Engineer: The target is a DinB family protein from an Acidimicrobiales bacterium.

Target sequence: MSDRYSKLAPRDLVITMRSLSRRFDEALGPVRSDPERFARRDELIDGASLTGHVEGLARHLGLLEQEIFKLTSEGDPVINGEALASTPPPAAVDRSIGLDAAQAALAASADAIGTRLDGVSSEQWSFRAPASNGIKVMLADVAQHAARVGAEGLRETQRLIDRI

Starting binder: MSEEEKKEYKEMLEIMFDVFKDYLRQGEFSPEFLKRFLEFIKEVEKFDKKLAEEFEKRVKKVLEEAKKK

Analyst: Every structure and binding outcome here is a prediction, with no experimental measurement behind it.

Engineer: What does E14Q do to the binder?

Analyst: E14, in helix 1, has no stable contact with the target. The change is predicted to be very harmful, leaving no reliable binding pose. Losing negative charge near an arginine-rich site might matter, but the contacts offer no explanation.

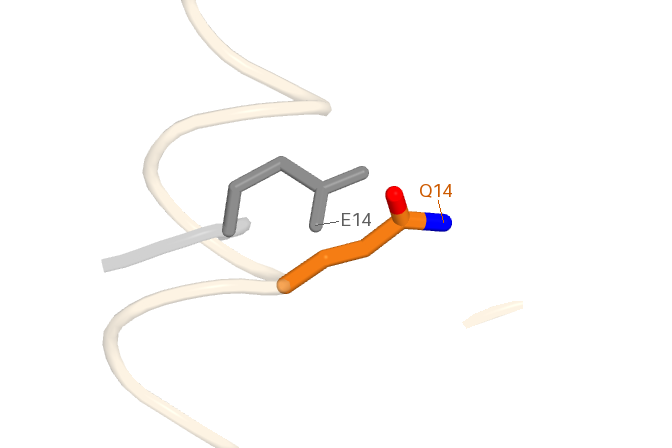
E14Q is shown with the old side chain gray and the new one orange; target residues, blue in close-ups, are too distant to appear. These views use one predicted model apiece and draw its polar contacts as dashes; the text follows the consensus of the predictions, so the two can differ.

Engineer: And E5Y/V19I/E28D?

Analyst: E5 rests on target M1, V19 on target D12, and loop residue E28 forms a salt bridge with target R11. This variant is a poorer predicted binder. Y5 loses its contact, I19 adds target L8, and D28 keeps the bridge. No single change can be blamed.

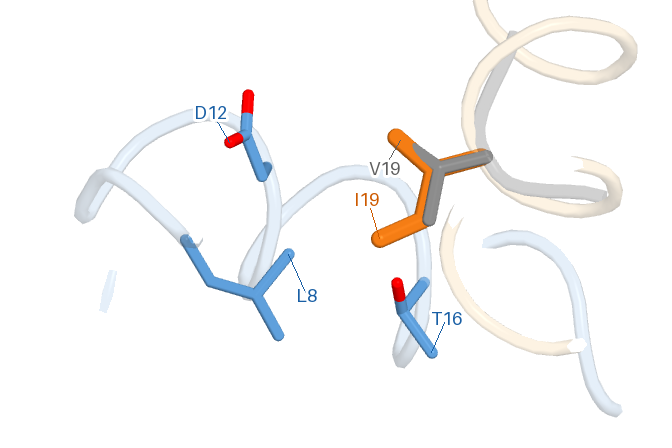
V19I appears with target L8, D12 and T16.

Engineer: What about R36I, in helix 2?

Analyst: R36 hydrogen-bonds to the backbone of target K7 and pairs with target D12. Replacing it is expected to hurt badly. No dependable pose remains, probably because isoleucine can supply neither polar interaction.

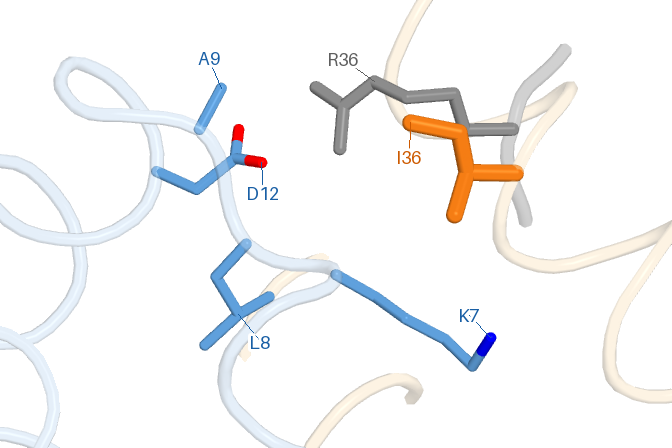
R36I is drawn beside target K7, L8, A9 and D12.

Engineer: How does M12Q/D22A fare?

Analyst: In helix 1, M12 lies against target R4, Y5 and L8, while D22 touches target S19 and forms salt bridges with target R22 and R23. The pair is computed to be favorable and becomes the current lead. Q12 hydrogen-bonds to the backbone of target R4, A22 meets target I15, and binder R25 gains a backbone hydrogen bond with target R22. These gains may outweigh the lost bridges.

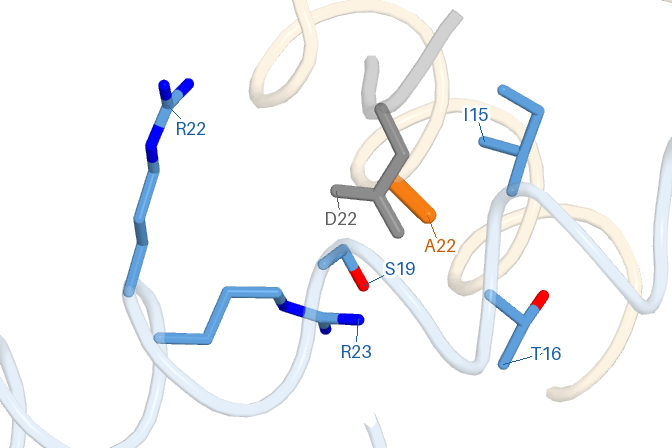
D22A is shown among target I15, S19, R22 and R23.

Engineer: What happens with E14R/R25S on that lead?

Analyst: E14 grazes target R155. R25, besides its backbone bond, leans on target R23 and pairs with target E26. The variant is a far poorer predicted binder, with no trustworthy pose. Serine probably cannot reach those partners, and R14 may repel target R155.

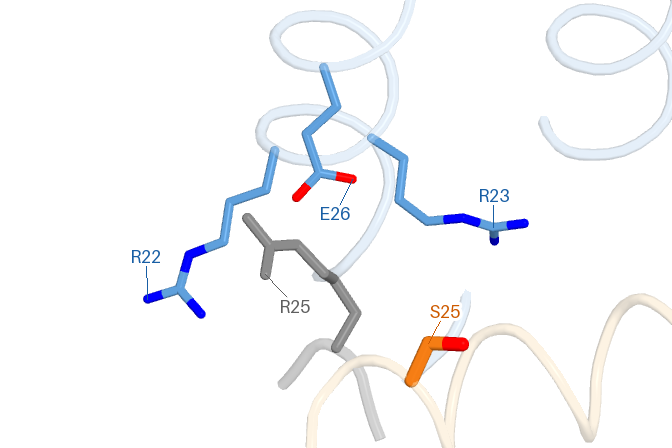
R25S is overlaid on the earlier pose, near target R22, R23 and E26.

Engineer: And I15L/D18G/E28D?

Analyst: Binder I15 touches target Y5, D18 pairs with target R23 and touches target A151, and E28 contacts target R11 and I15. Together the changes are predicted to be harmful. L15 shifts to target L8, Q144, A147 and R148, D28 keeps its salt bridge, and G18 hardly reaches target R23. Glycine removes a charge pair and may also loosen helix 1.

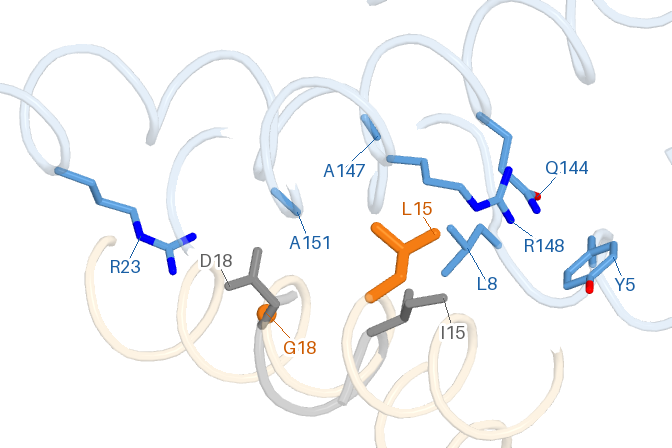
I15L and D18G appear with target Y5, L8, R23, Q144, A147, R148 and A151.

Engineer: What about V19A/F33I?

Analyst: V19 sits against target L8 and D12, and F33, from helix 2, also meets target D12. This is computed to be strongly unfavorable, and the binder cannot be placed reliably. Two smaller side chains may leave that patch poorly filled.

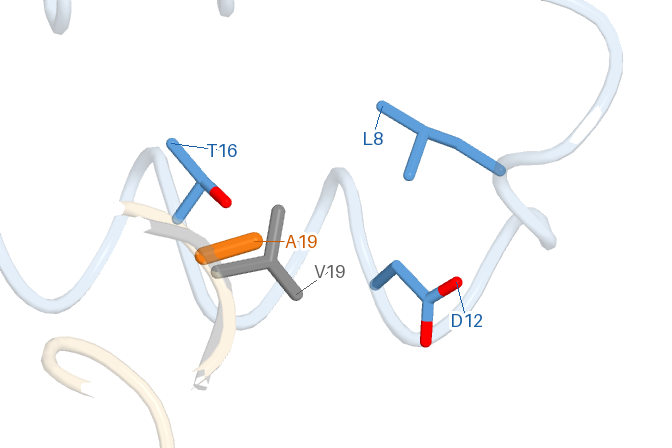
V19A is laid onto the earlier pose beside target L8, D12 and T16.

Engineer: What does Q26N do?

Analyst: Q26, at the end of helix 1, lies along target I15, R18 and S19. Shortening it is expected to hurt. N26 only brushes target I15, S19 and R22, suggesting that the amide needs glutamine's reach.

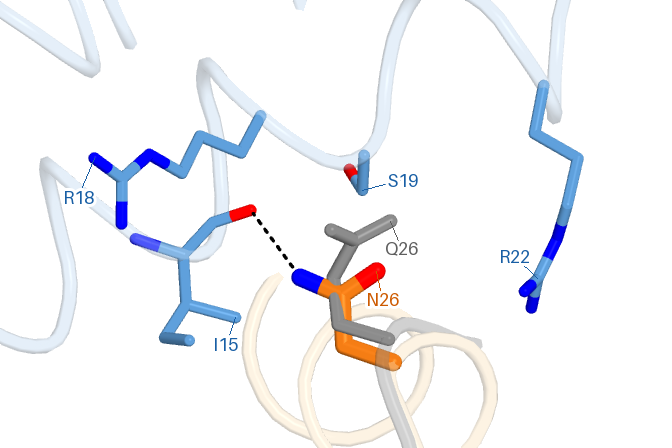
Q26N is shown with target I15, R18, S19 and R22.

Engineer: And F20L/R25Y?

Analyst: F20 has no lasting target contact, while R25 engages target R22, R23 and E26. This variant is a better predicted binder and becomes the current lead. Y25 keeps the backbone bond, lies against all three residues and hydrogen-bonds to target E26. L20 stays off the target. A neutral ring plausibly suits the neighboring arginines better than another positive charge, though F20L could contribute.

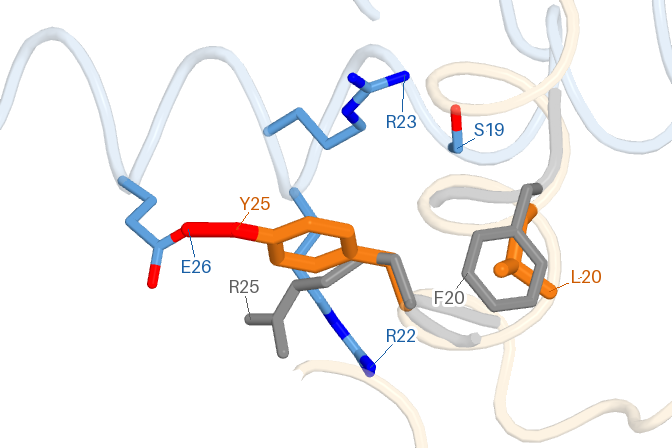
R25Y and F20L are drawn with target S19, R22, R23 and E26.

Engineer: How about I15V/M16Q/K69R?

Analyst: Binder I15 now touches target R4 and Y5; M16 and the terminal K69 have no consistent target partner. The set is predicted to be helpful and is carried forward. V15 keeps the same neighbors and the other two gain none, so contacts do not explain the improvement.

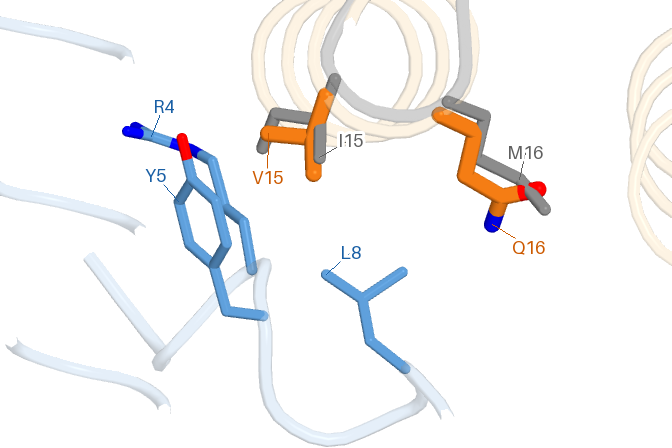
I15V and M16Q appear near target R4, Y5 and L8.

Engineer: What comes of E8Q/D18V?

Analyst: In the current lead, E8 has no stable target contact and D18 pairs with target R23. The changes are expected to hurt greatly, and no convincing pose emerges. The lost salt bridge is a plausible cause, as is removing two negative charges near a basic surface.

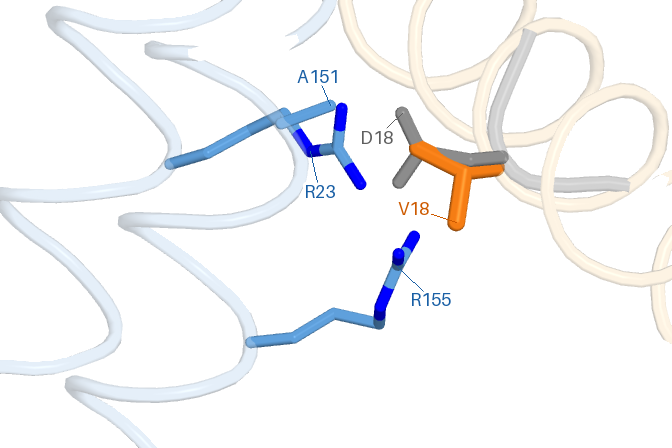
D18V is overlaid on the earlier pose with target R23, A151 and R155.

Engineer: And E8D/E11I/V15I?

Analyst: E8 stays off the target, E11 touches target R4, and V15 meets target R4 and Y5. This is a much poorer predicted binder, without a reliable pose. Losing the acid beside target R4 may matter, but the three changes are not separated.

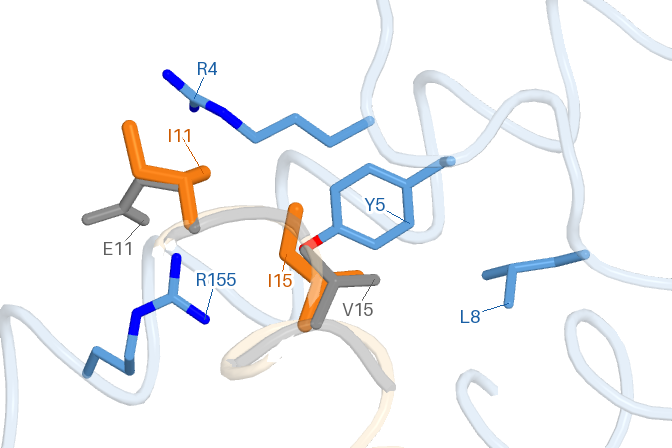
V15I and E11I are laid onto the earlier pose near target R4, Y5, L8 and R155.

Engineer: What about V15M/V19Y/S30Y?

Analyst: The two valines cover target R4, Y5, L8 and D12, while loop residue S30 has no regular target contact. The combination is computed to be highly unfavorable. No pose is dependable, perhaps because the larger side chains crowd helix 1 off the target.

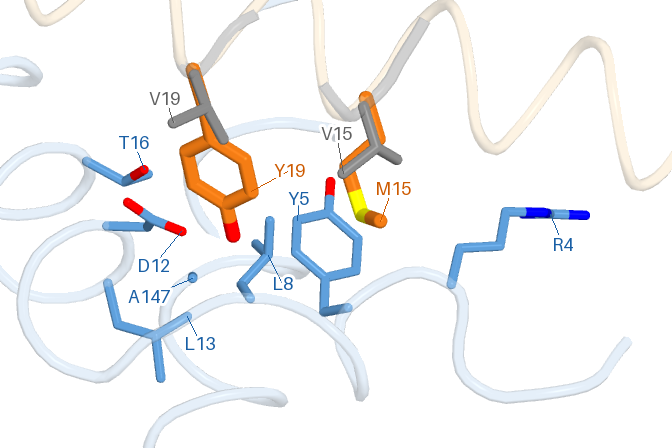
V19Y and V15M are superimposed on the earlier pose, with target residues including R4, Y5, L8 and D12.

Engineer: How does Q16F fare?

Analyst: Q16, in helix 1, makes no persistent target contact. The change is expected to help, and it joins the current lead. F16 settles against target K7 and L8, Q12 regains its bond to the backbone of target R4, and V15 adds target L8. The ring probably covers nonpolar surface that glutamine leaves unused.

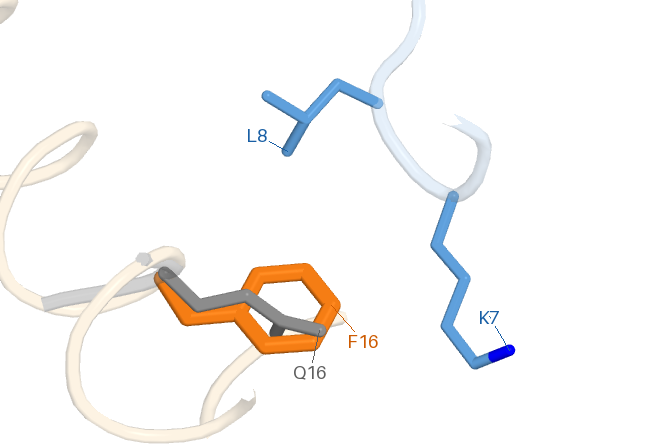
Q16F is shown with target K7 and L8.

Engineer: And Q26K/D48S?

Analyst: Q26 rests on target R18 and S19, and loop residue D48 has no stable target partner. The pair is predicted to be very harmful. K26 touches target I15 instead, while binder E11 and Q12 lose their bonds to target R4. Repulsion from nearby target arginines may shift the binder.

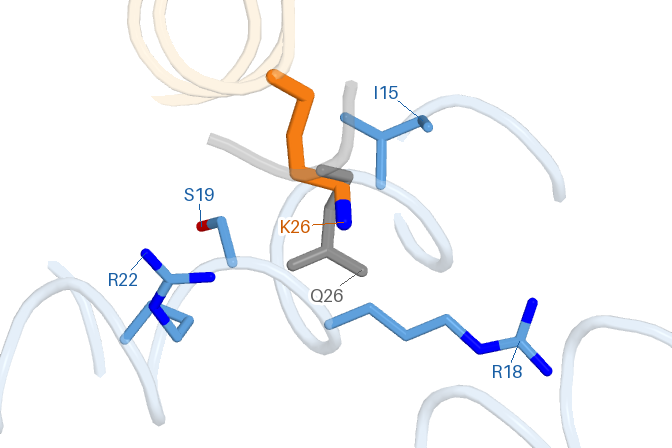
Q26K appears with target I15, R18, S19 and R22.

Engineer: What does Q26K do alone?

Analyst: Starting from the same contacts with target R18 and S19, it gives a far poorer predicted binder. K26 again moves to target I15, and the same bonds to target R4 disappear. Lysine therefore suffices without D48S, probably because its charge clashes with target R18 and R22.

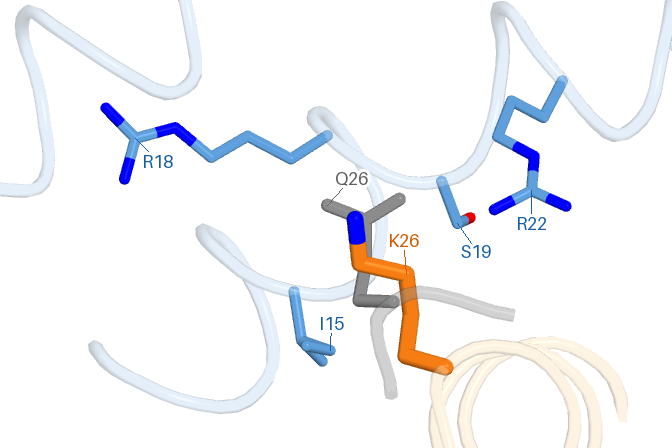
Q26K alone is drawn with target I15, R18, S19 and R22.

Engineer: How about V15L/A22L?

Analyst: V15 contacts target R4, Y5 and L8, and A22 contacts target I15. The variant is computed to be unfavorable. L15 keeps its partners and L22 adds target T16, S19 and R23, but binder E11 loses its salt bridge and Y25 its backbone bond. The added bulk may displace those polar contacts.

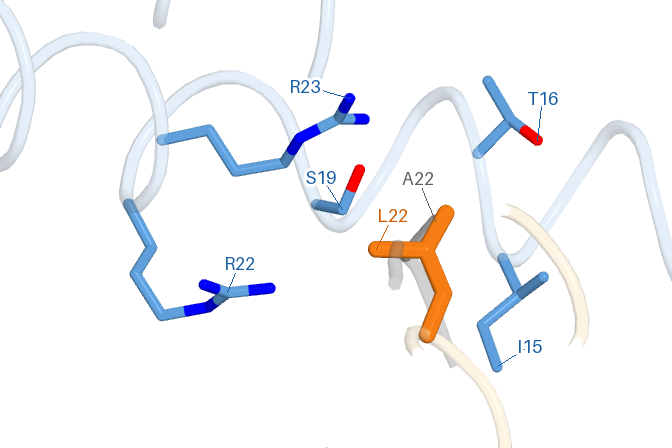
A22L is shown among target I15, T16, S19, R22 and R23.

Engineer: And D18E/Y25E?

Analyst: D18 pairs with target R23, and Y25 engages target R22, R23 and E26. These changes are expected to hurt. E18 keeps the bridge, whereas E25 touches target R22 but loses the hydrogen bonds and sits near target E26. Repulsion between those acids is a likely cost.

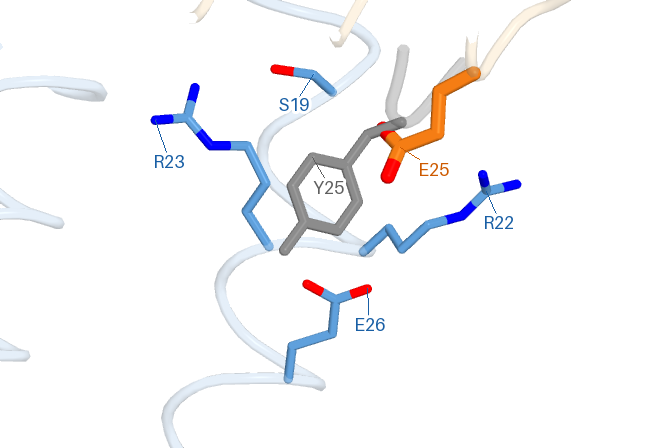
Y25E appears with target S19, R22, R23 and E26.

Engineer: Which design is best overall?

Analyst: The current lead, carrying M12Q/I15V/M16F/F20L/D22A/R25Y/K69R, is a far better predicted binder than the start, with a confidently modelled interface.

Its sequence: MSEEEKKEYKEQLEVFFDVLKAYLYQGEFSPEFLKRFLEFIKEVEKFDKKLAEEFEKRVKKVLEEAKKR

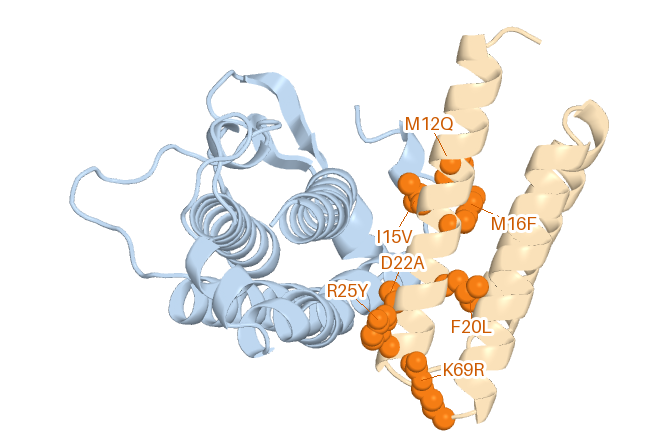
The whole complex shows the target in pale blue and the binder in pale orange, with side chains that differ from the start as orange spheres.

Engineer: What does this target want from a binder?

Analyst: The predictions favor an interface carried mainly by helix 1. Nonpolar V15, F16 and V19 cover the patch around target L8, and a small A22 meets target I15. E11 and Q12 make polar bonds to target R4, acidic D18 and E28 pair with target R23 and R11, and Y23, F33 and the positive R36 surround target D12. Position 25 appears to suit a neutral aromatic that can hydrogen-bond, and position 26 a full-length glutamine.

Single changes support E14, F16, Q26 and R36; the other preferences rest on combined changes or contacts alone. The predictions argue against positive charge at 26, against giving up E14 or R36, and, less certainly, against extra bulk at 15 or 22, resizing V19, removing the acids at 11 or 18, or placing an acid at 25.